Designing a minibinder for a RimI-like acetylase

The target is a ribosomal protein S18 acetylase RimI-like enzyme from Actinomycetes, or possibly one domain of it: MQRIRPLTATDLETPTFLALLREAAGQSDAELKRLIAEALPRLENTGIVQDGEVLAFVSFSSDAAGTTIEYLAVDESQRGRNLGTALIRHVCERYPSLPVVAETDDDAVGFYRRLGFDVSPAPTDARWPDRRRYRCVLPALSEG

The starting binder has 74 residues: MELSEEEEYKLKYERVMRAFGIYFGIIVEKPGKERLYELLLRNIDKGIKEFPKYKEELEEFRKELIESYKKVNS

This is the structural model for those sequences.
């Protein structure tokens, strides 16, 4: 049974989650351990889970200025099932009065554009100095 | 790079409508989204005031939202 839910510490240790995090972060295994220990606990980590396996996840944080999507990944075997869309809608629904911001590259920017995010160029990221970066923004709904 | 006032107005409207479309999708996917539905309705009404040139399109979107919400929650 597939469920969208917060990821537990146990989920973050599974091989399927580690493969997804490696895909989303594009970094060494040593850096992945650092992310799990230090970065992810400060974020909201929501996944689509089936039979104990994480099929997709989003990591995000929110403050007064907005919601920032830090990581988003979908298991390759699940491509075409709209899991990424479901996760982004979850983020939007959680804080609809905050704008949603993501930074991404050529591989993922089409996904955000098709969802309706405004896309603009972003500065080069030192972690990937040869890749074009994009800032993707969805404006907030106003409460006042 | 500068845009004309008309181009800026259209781009602002398009950005707002894209956001509205996302929330429409969330609201009509399954029942029980009353708070978000009410919030989106208020934002459409504000949009009509802000973008009077697009009033007819916004009113049509509003009608579609109400109809779809009723179907999902019936």
């Amino acid at each position: 049974m597939q469920r969208i839910r917060p990821l537990t510490a146990t989920d973050l240790e599974t091989p399927t989650f580690l493969a997804l995090l490696r895909e989303a972060a594009g970094q060494s295994d040593a850096e992945l351990k650092r992310l799990i220990a230090e970065a992810l606990p400060r974020l909201e980590n929501t996944g689509i889970v089936q039979d104990g396996e994480v099929l997709a996840f989003v990591s995000f944080s929110s403050d007064a200025a907005g919601t920032t999507i830090e990581y988003l990944a979908v298991d390759e075997s699940q491509r075409g099932r709209n899991l990424g869309t479901a996760l982004i809608r979850h983020v939007c629904e959680r804080y609809p009065s905050l704008p949603v911001v993501a930074e991404t590259d050529d591989d993922a920017v089409g996904f955000y554009r098709r969802l309706g995010f405004d896309v603009s160029p972003a500065p080069t990221d030192a972690r990937w100095p040869d890749r074009r970066r994009y800032r993707c923004v969805l404006p907030a709904l106003s409460e006042g | 790079m500068e845009l004309s006032e008309e181009e800026e107005y259209k781009l602002k409207y398009e950005r707002v409508m894209r956001a509205f479309g996302i929330y429409f999708g969330i609201i009509v996917e399954k029942p029980g989204k009353e708070r978000l539905y009410e919030l989106l309705l208020r934002n459409i009404d504000k949009g009509i005031k802000e973008f009077p040139k697009y009033k007819e399109e916004l009113e049509e979107f509003r009608k579609e939202l109400i109809e779809s919400y009723k179907k999902v929650n019936s």

The site on the target includes helical residues such as Arg89, Cys92, Glu93 and Leu115, strand residues Asp118 and Leu138, and loops bearing Pro96, Gly116 and the tail from Pro139 to Gly144. The binder meets it with two helices and their connecting loop.

All structures and effects on binding here are computed from predicted complexes, and none is measured. Each design adds one mutation to the parent sequence, the best so far, and is compared with it.

Problem 1. The binder's Arg18, in helix 1, rests against the target's Gly116 and hydrogen-bonds to its backbone. What does R18D do?

Solution. The modelled interface deteriorates, and Arg18 stays. Asp18 still touches Gly116 but loses the hydrogen bond. Its negative charge may also be unwelcome near the target's Asp118.

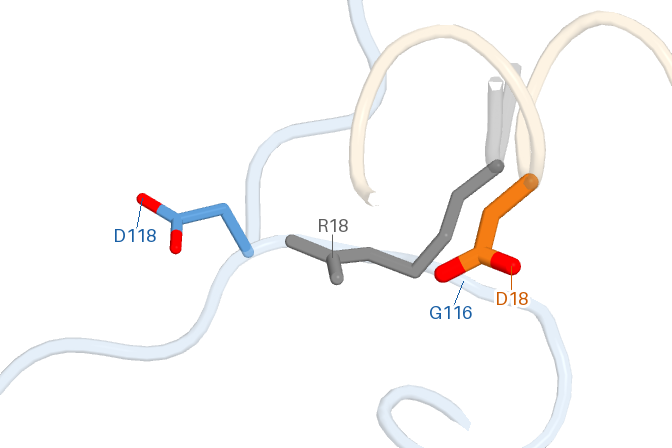
R18D beside the target's Gly116 and Asp118, with the old side chain in gray, the new in orange and target residues in blue. Here and below, any dashes link polar atoms that lie close in one sampled model; the text counts only contacts that most of the models share.

Problem 2. Leu40, in binder helix 2, only grazes the target's Leu141. How does L40D fare?

Solution. Predicted affinity is far lower, and the binder cannot be placed reliably, so Leu40 remains. So light a contact hardly explains this. Leucine may support the binder's own core, where a charge would be costly.

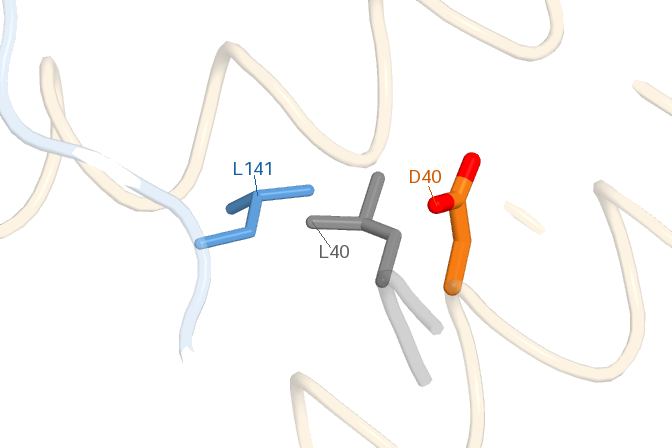
L40D overlaid on the parent's pose, near the target's Leu141.

Problem 3. Lys46, in binder helix 2, hydrogen-bonds to the target's Ser142 and to the backbone of Gly144, which it also lies against. What follows from K46Y?

Solution. The modelled interface improves, and K46Y enters the parent sequence. Tyr46 gives up the hydrogen bonds and packs against Ser142 and Gly144. A broad ring probably covers these small residues better than a flexible lysine.

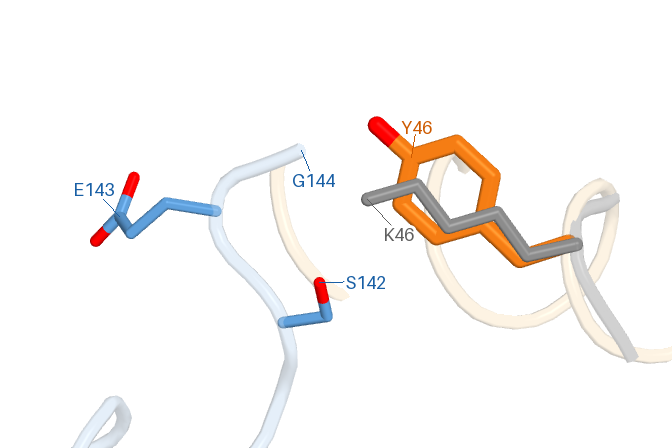
K46Y with the target's Ser142, Glu143 and Gly144.

Problem 4. The binder's Ile22, in helix 1, sits against the target's Cys92, Leu115 and Leu138. What is the effect of I22M?

Solution. Predicted affinity is higher, so I22M joins K46Y in the parent sequence. Met22 keeps both leucine contacts, though not the one with Cys92. Its unbranched, flexible chain may fit this hydrophobic patch more comfortably.

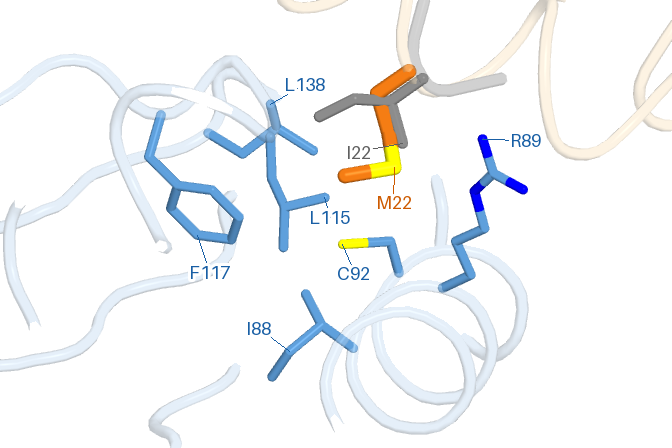
I22M among the target's Ile88, Arg89, Cys92, Leu115, Phe117 and Leu138.

Problem 5. Arg15, in binder helix 1, touches the target's Asp118 and Pro139 and forms a salt bridge with the former. What happens with R15H?

Solution. Predicted affinity is about the same, and Arg15 is retained. His15 touches the same residues without the salt bridge, suggesting that this charge pair is dispensable. Elsewhere, binder Arg42 loses its bridge to target Glu143, while binder Met22 reaches Cys92.

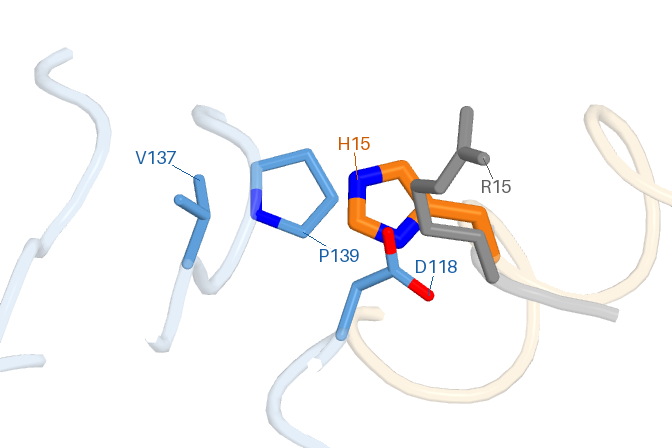
R15H near the target's Asp118, Val137 and Pro139.

Problem 6. Ser4, in the binder's opening loop, has no consistent contact with the target. What does S4T do?

Solution. The modelled interface is essentially unchanged, so the parent sequence stands. Thr4 makes no lasting contact either, which fits a conservative swap away from the site.

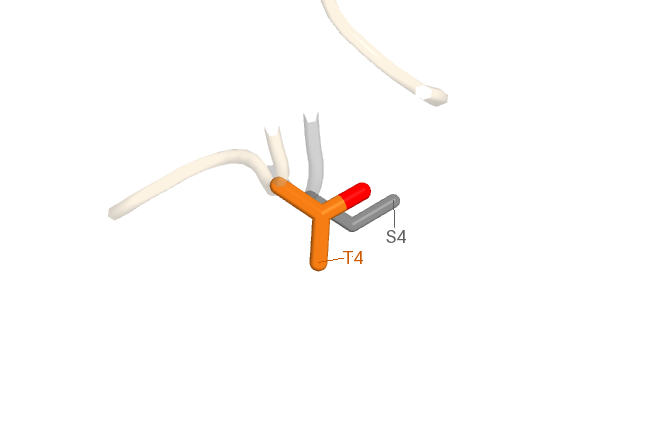
S4T, with no target residue close enough to draw.

Problem 7. The binder's Tyr23, in helix 1, lies against the target's Cys92, Pro96, Leu138 and Leu141. How does Y23Q compare?

Solution. The modelled interface deteriorates sharply, leaving no trustworthy pose, and the mutation is dropped. Glutamine probably cannot replace a flat ring among these largely nonpolar residues.

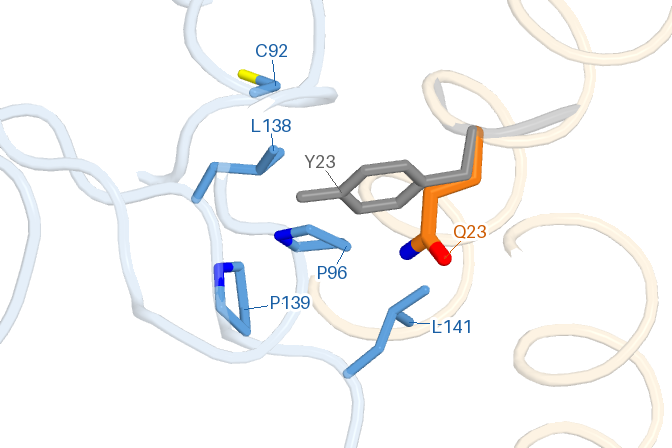
Y23Q overlaid on the parent's pose, with the target's Cys92, Pro96, Leu138, Pro139 and Leu141.

Problem 8. Lys33, in the loop between the binder's helices, leans on the target's Glu93 and forms a salt bridge with it. What comes of K33Y?

Solution. Predicted affinity is lower, and Lys33 stays. Tyr33 touches and hydrogen-bonds to Glu93, and binder Met22 picks up Cys92. A neutral hydrogen bond seems a poor substitute for the charge pair.

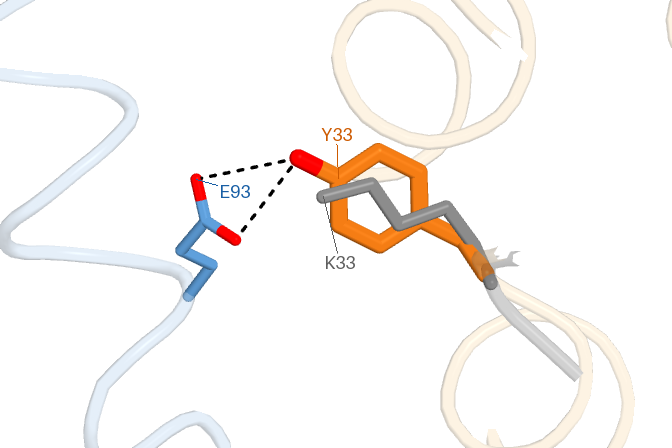
K33Y beside the target's Glu93.

Problem 9. Leu36, in binder helix 2, packs against the target's Pro96. What does L36N do?

Solution. Predicted affinity is much lower, with no dependable placement of the binder, so Leu36 is kept. Shorter, polar asparagine is probably a poor partner for the nonpolar proline ring.

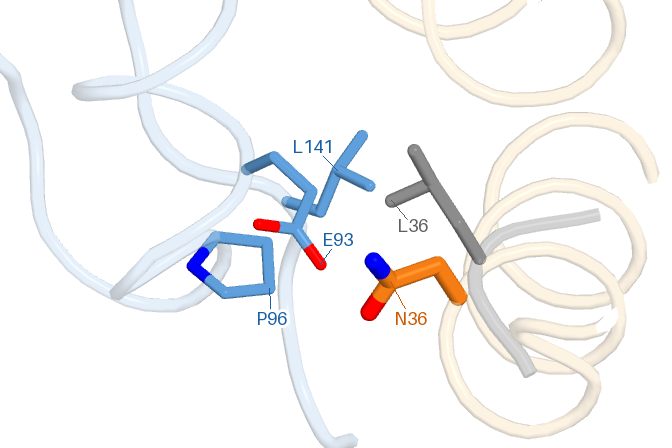
L36N with the target's Glu93, Pro96 and Leu141.

Problem 10. The binder's Lys33 touches and pairs with the target's Glu93. What is the result of K33A?

Solution. The modelled interface deteriorates greatly, and the parent sequence holds. Ala33 has no stable target contact, and binder Tyr23 loses touch with Pro96. Together with K33Y, this suggests that both reach and charge matter: tyrosine preserves the reach, alanine neither.

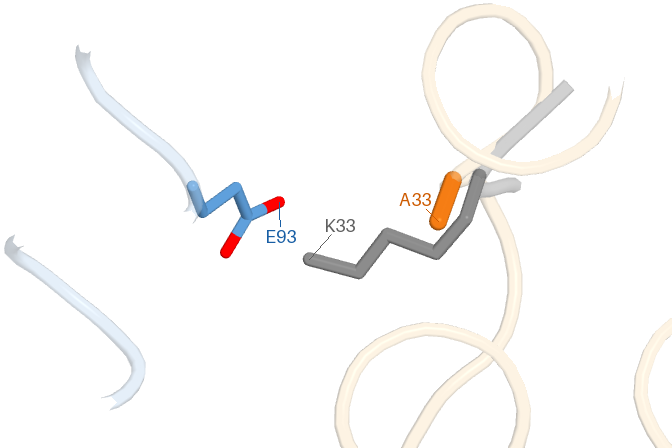
K33A and the target's Glu93.

Problem 11. Gly21, in binder helix 1, makes no regular contact with the target. How does G21N fare?

Solution. The modelled interface improves, and G21N is carried forward with K46Y and I22M. Asn21 has no regular target contact either, so contacts do not explain the gain. Replacing flexible glycine may steady the helix bearing Met22 and Tyr23.

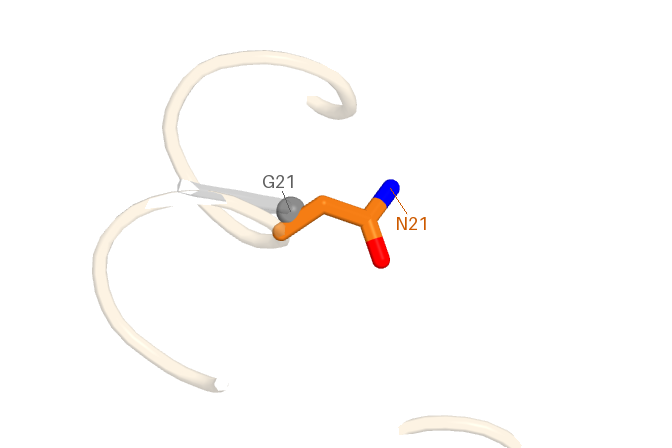
G21N, with no target residue near enough to show.

Problem 12. The binder's Leu39, in helix 2, touches the target's Pro96, Leu141 and Glu143. What does L39M bring?

Solution. Predicted affinity barely moves, and Leu39 remains. Met39 keeps Pro96 and Leu141 and trades Glu143 for Ser97, while binder Met22 gains Cys92. Either hydrophobic side chain appears to serve.

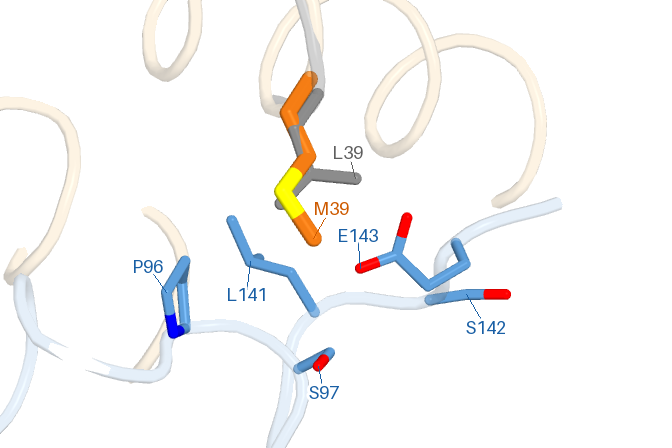
L39M with the target's Pro96, Ser97, Leu141, Ser142 and Glu143.

Problem 13. Ile26, in binder helix 1, rests on the target's Arg89 and Glu93. What follows from I26V?

Solution. Predicted affinity is lower, so Ile26 stays. Val26 touches the same residues and binder Met22 reaches Cys92, but binder Lys33 no longer packs against Glu93. Isoleucine's extra carbon may help keep this corner snug.

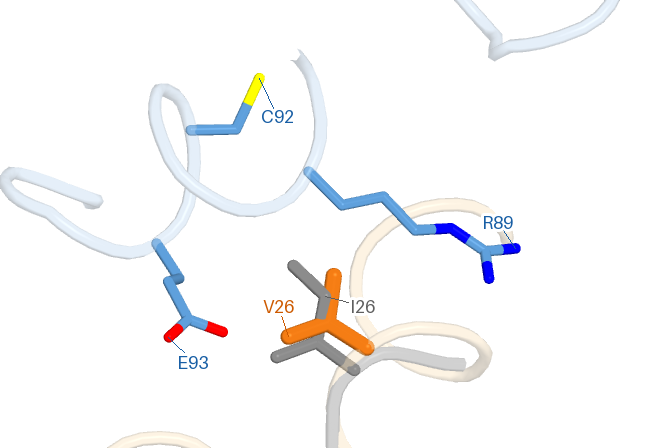
I26V near the target's Arg89, Cys92 and Glu93.

Problem 14. Glu5, at the start of binder helix 1, has no sustained target contact. What happens with E5P?

Solution. The modelled interface holds about level, and the mutation is not adopted. Pro5 also stays clear of the target, though binder Arg18 regains its hydrogen bond to the Gly116 backbone. Proline is often tolerated in a helix's first turn, which may explain the indifference.

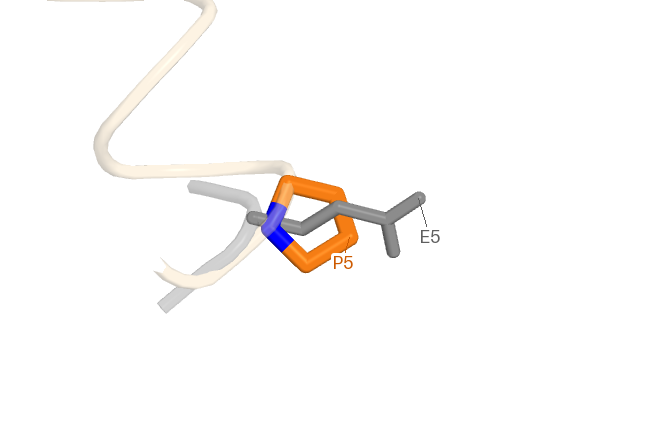
E5P, with no target residue within drawing range.

Problem 15. The binder's Asn43, in helix 2, touches the target's Leu141 and Ser142 and hydrogen-bonds to the Ser142 backbone. What does N43Q do?

Solution. Predicted affinity is far lower, and Asn43 is retained. Gln43 touches both residues but loses the hydrogen bond. Although binder Met22 gains Cys92, binder Ala19 and Tyr23 lose Leu138, and Leu39 loses Glu143. The longer side chain probably misplaces the amide and unsettles the target's tail.

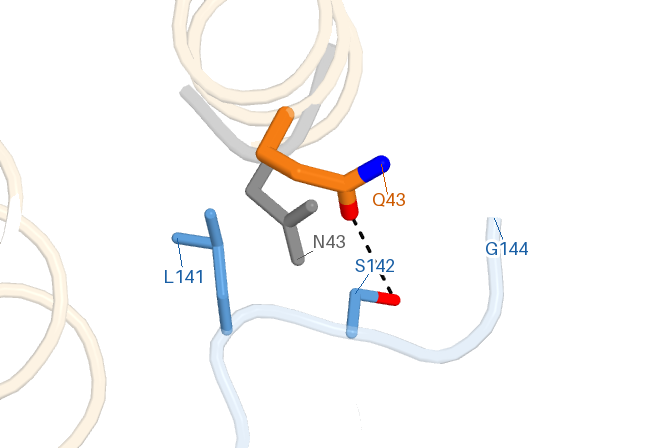
N43Q with the target's Leu141, Ser142 and Gly144.

Problem 16. The binder's Tyr23 packs against the target's Cys92, Pro96, Leu138 and Leu141, and now also hydrogen-bonds to the Cys92 backbone. How does Y23H compare?

Solution. Predicted affinity is roughly unchanged, and Tyr23 stays. His23 keeps Cys92, Pro96 and Leu141 but loses the hydrogen bond and Leu138. Binder Ala19 also loses Leu138, while Met22 gains Cys92. Set beside Y23Q, this suggests that an aromatic ring matters more than tyrosine's hydroxyl.

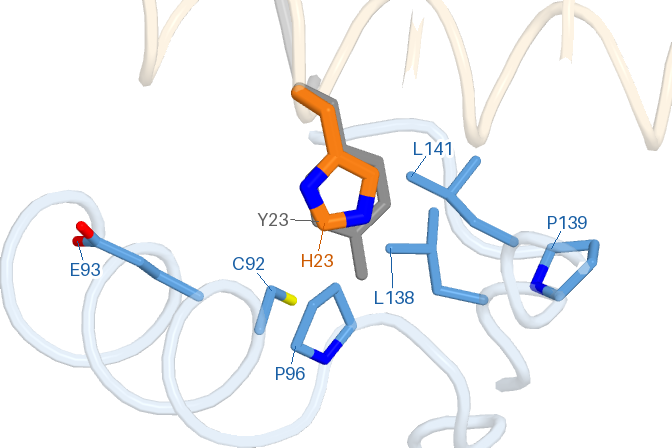
Y23H among the target's Cys92, Glu93, Pro96, Leu138, Pro139 and Leu141.

The best design carries G21N, I22M and K46Y, and its confidently modelled interface is far better than the starting one: MELSEEEEYKLKYERVMRAFNMYFGIIVEKPGKERLYELLLRNIDYGIKEFPKYKEELEEFRKELIESYKKVNS

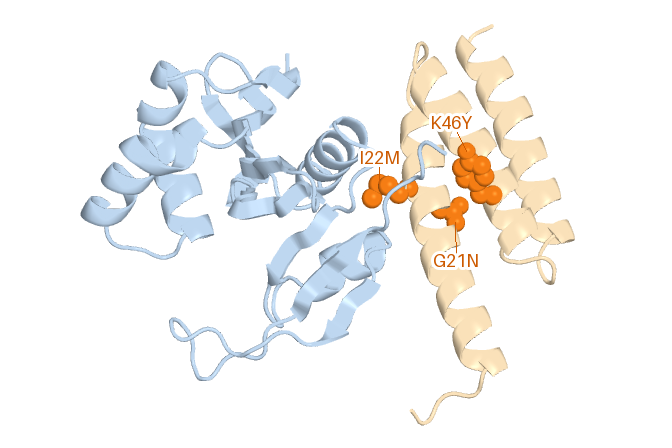
The final complex, with the target in pale blue, the binder in pale orange and the mutated side chains as orange spheres.

The predictions favor a binder that covers the target's nonpolar patch of Cys92, Pro96, Leu115, Leu138 and Leu141. That means methionine at binder position 22, an aromatic ring at 23, leucine at 36, and leucine or methionine at 39. Around the patch, they favor Ile26 against the target's Arg89 and Glu93, Lys33 paired with Glu93, and Arg18 near Gly116 and Asp118. Along the target's tail, they favor Asn43 bonded to the Ser142 backbone and Tyr46 against Ser142 and Gly144.

Binder residues Asn21 and Leu40 appear to help indirectly, while positions 4, 5 and 15 tolerate the mutations tried. The predictions argue against aspartate at 18 or 40, losing the ring at 23, a polar side chain at 36, removing the charge at 33, shortening 26 and lengthening 43.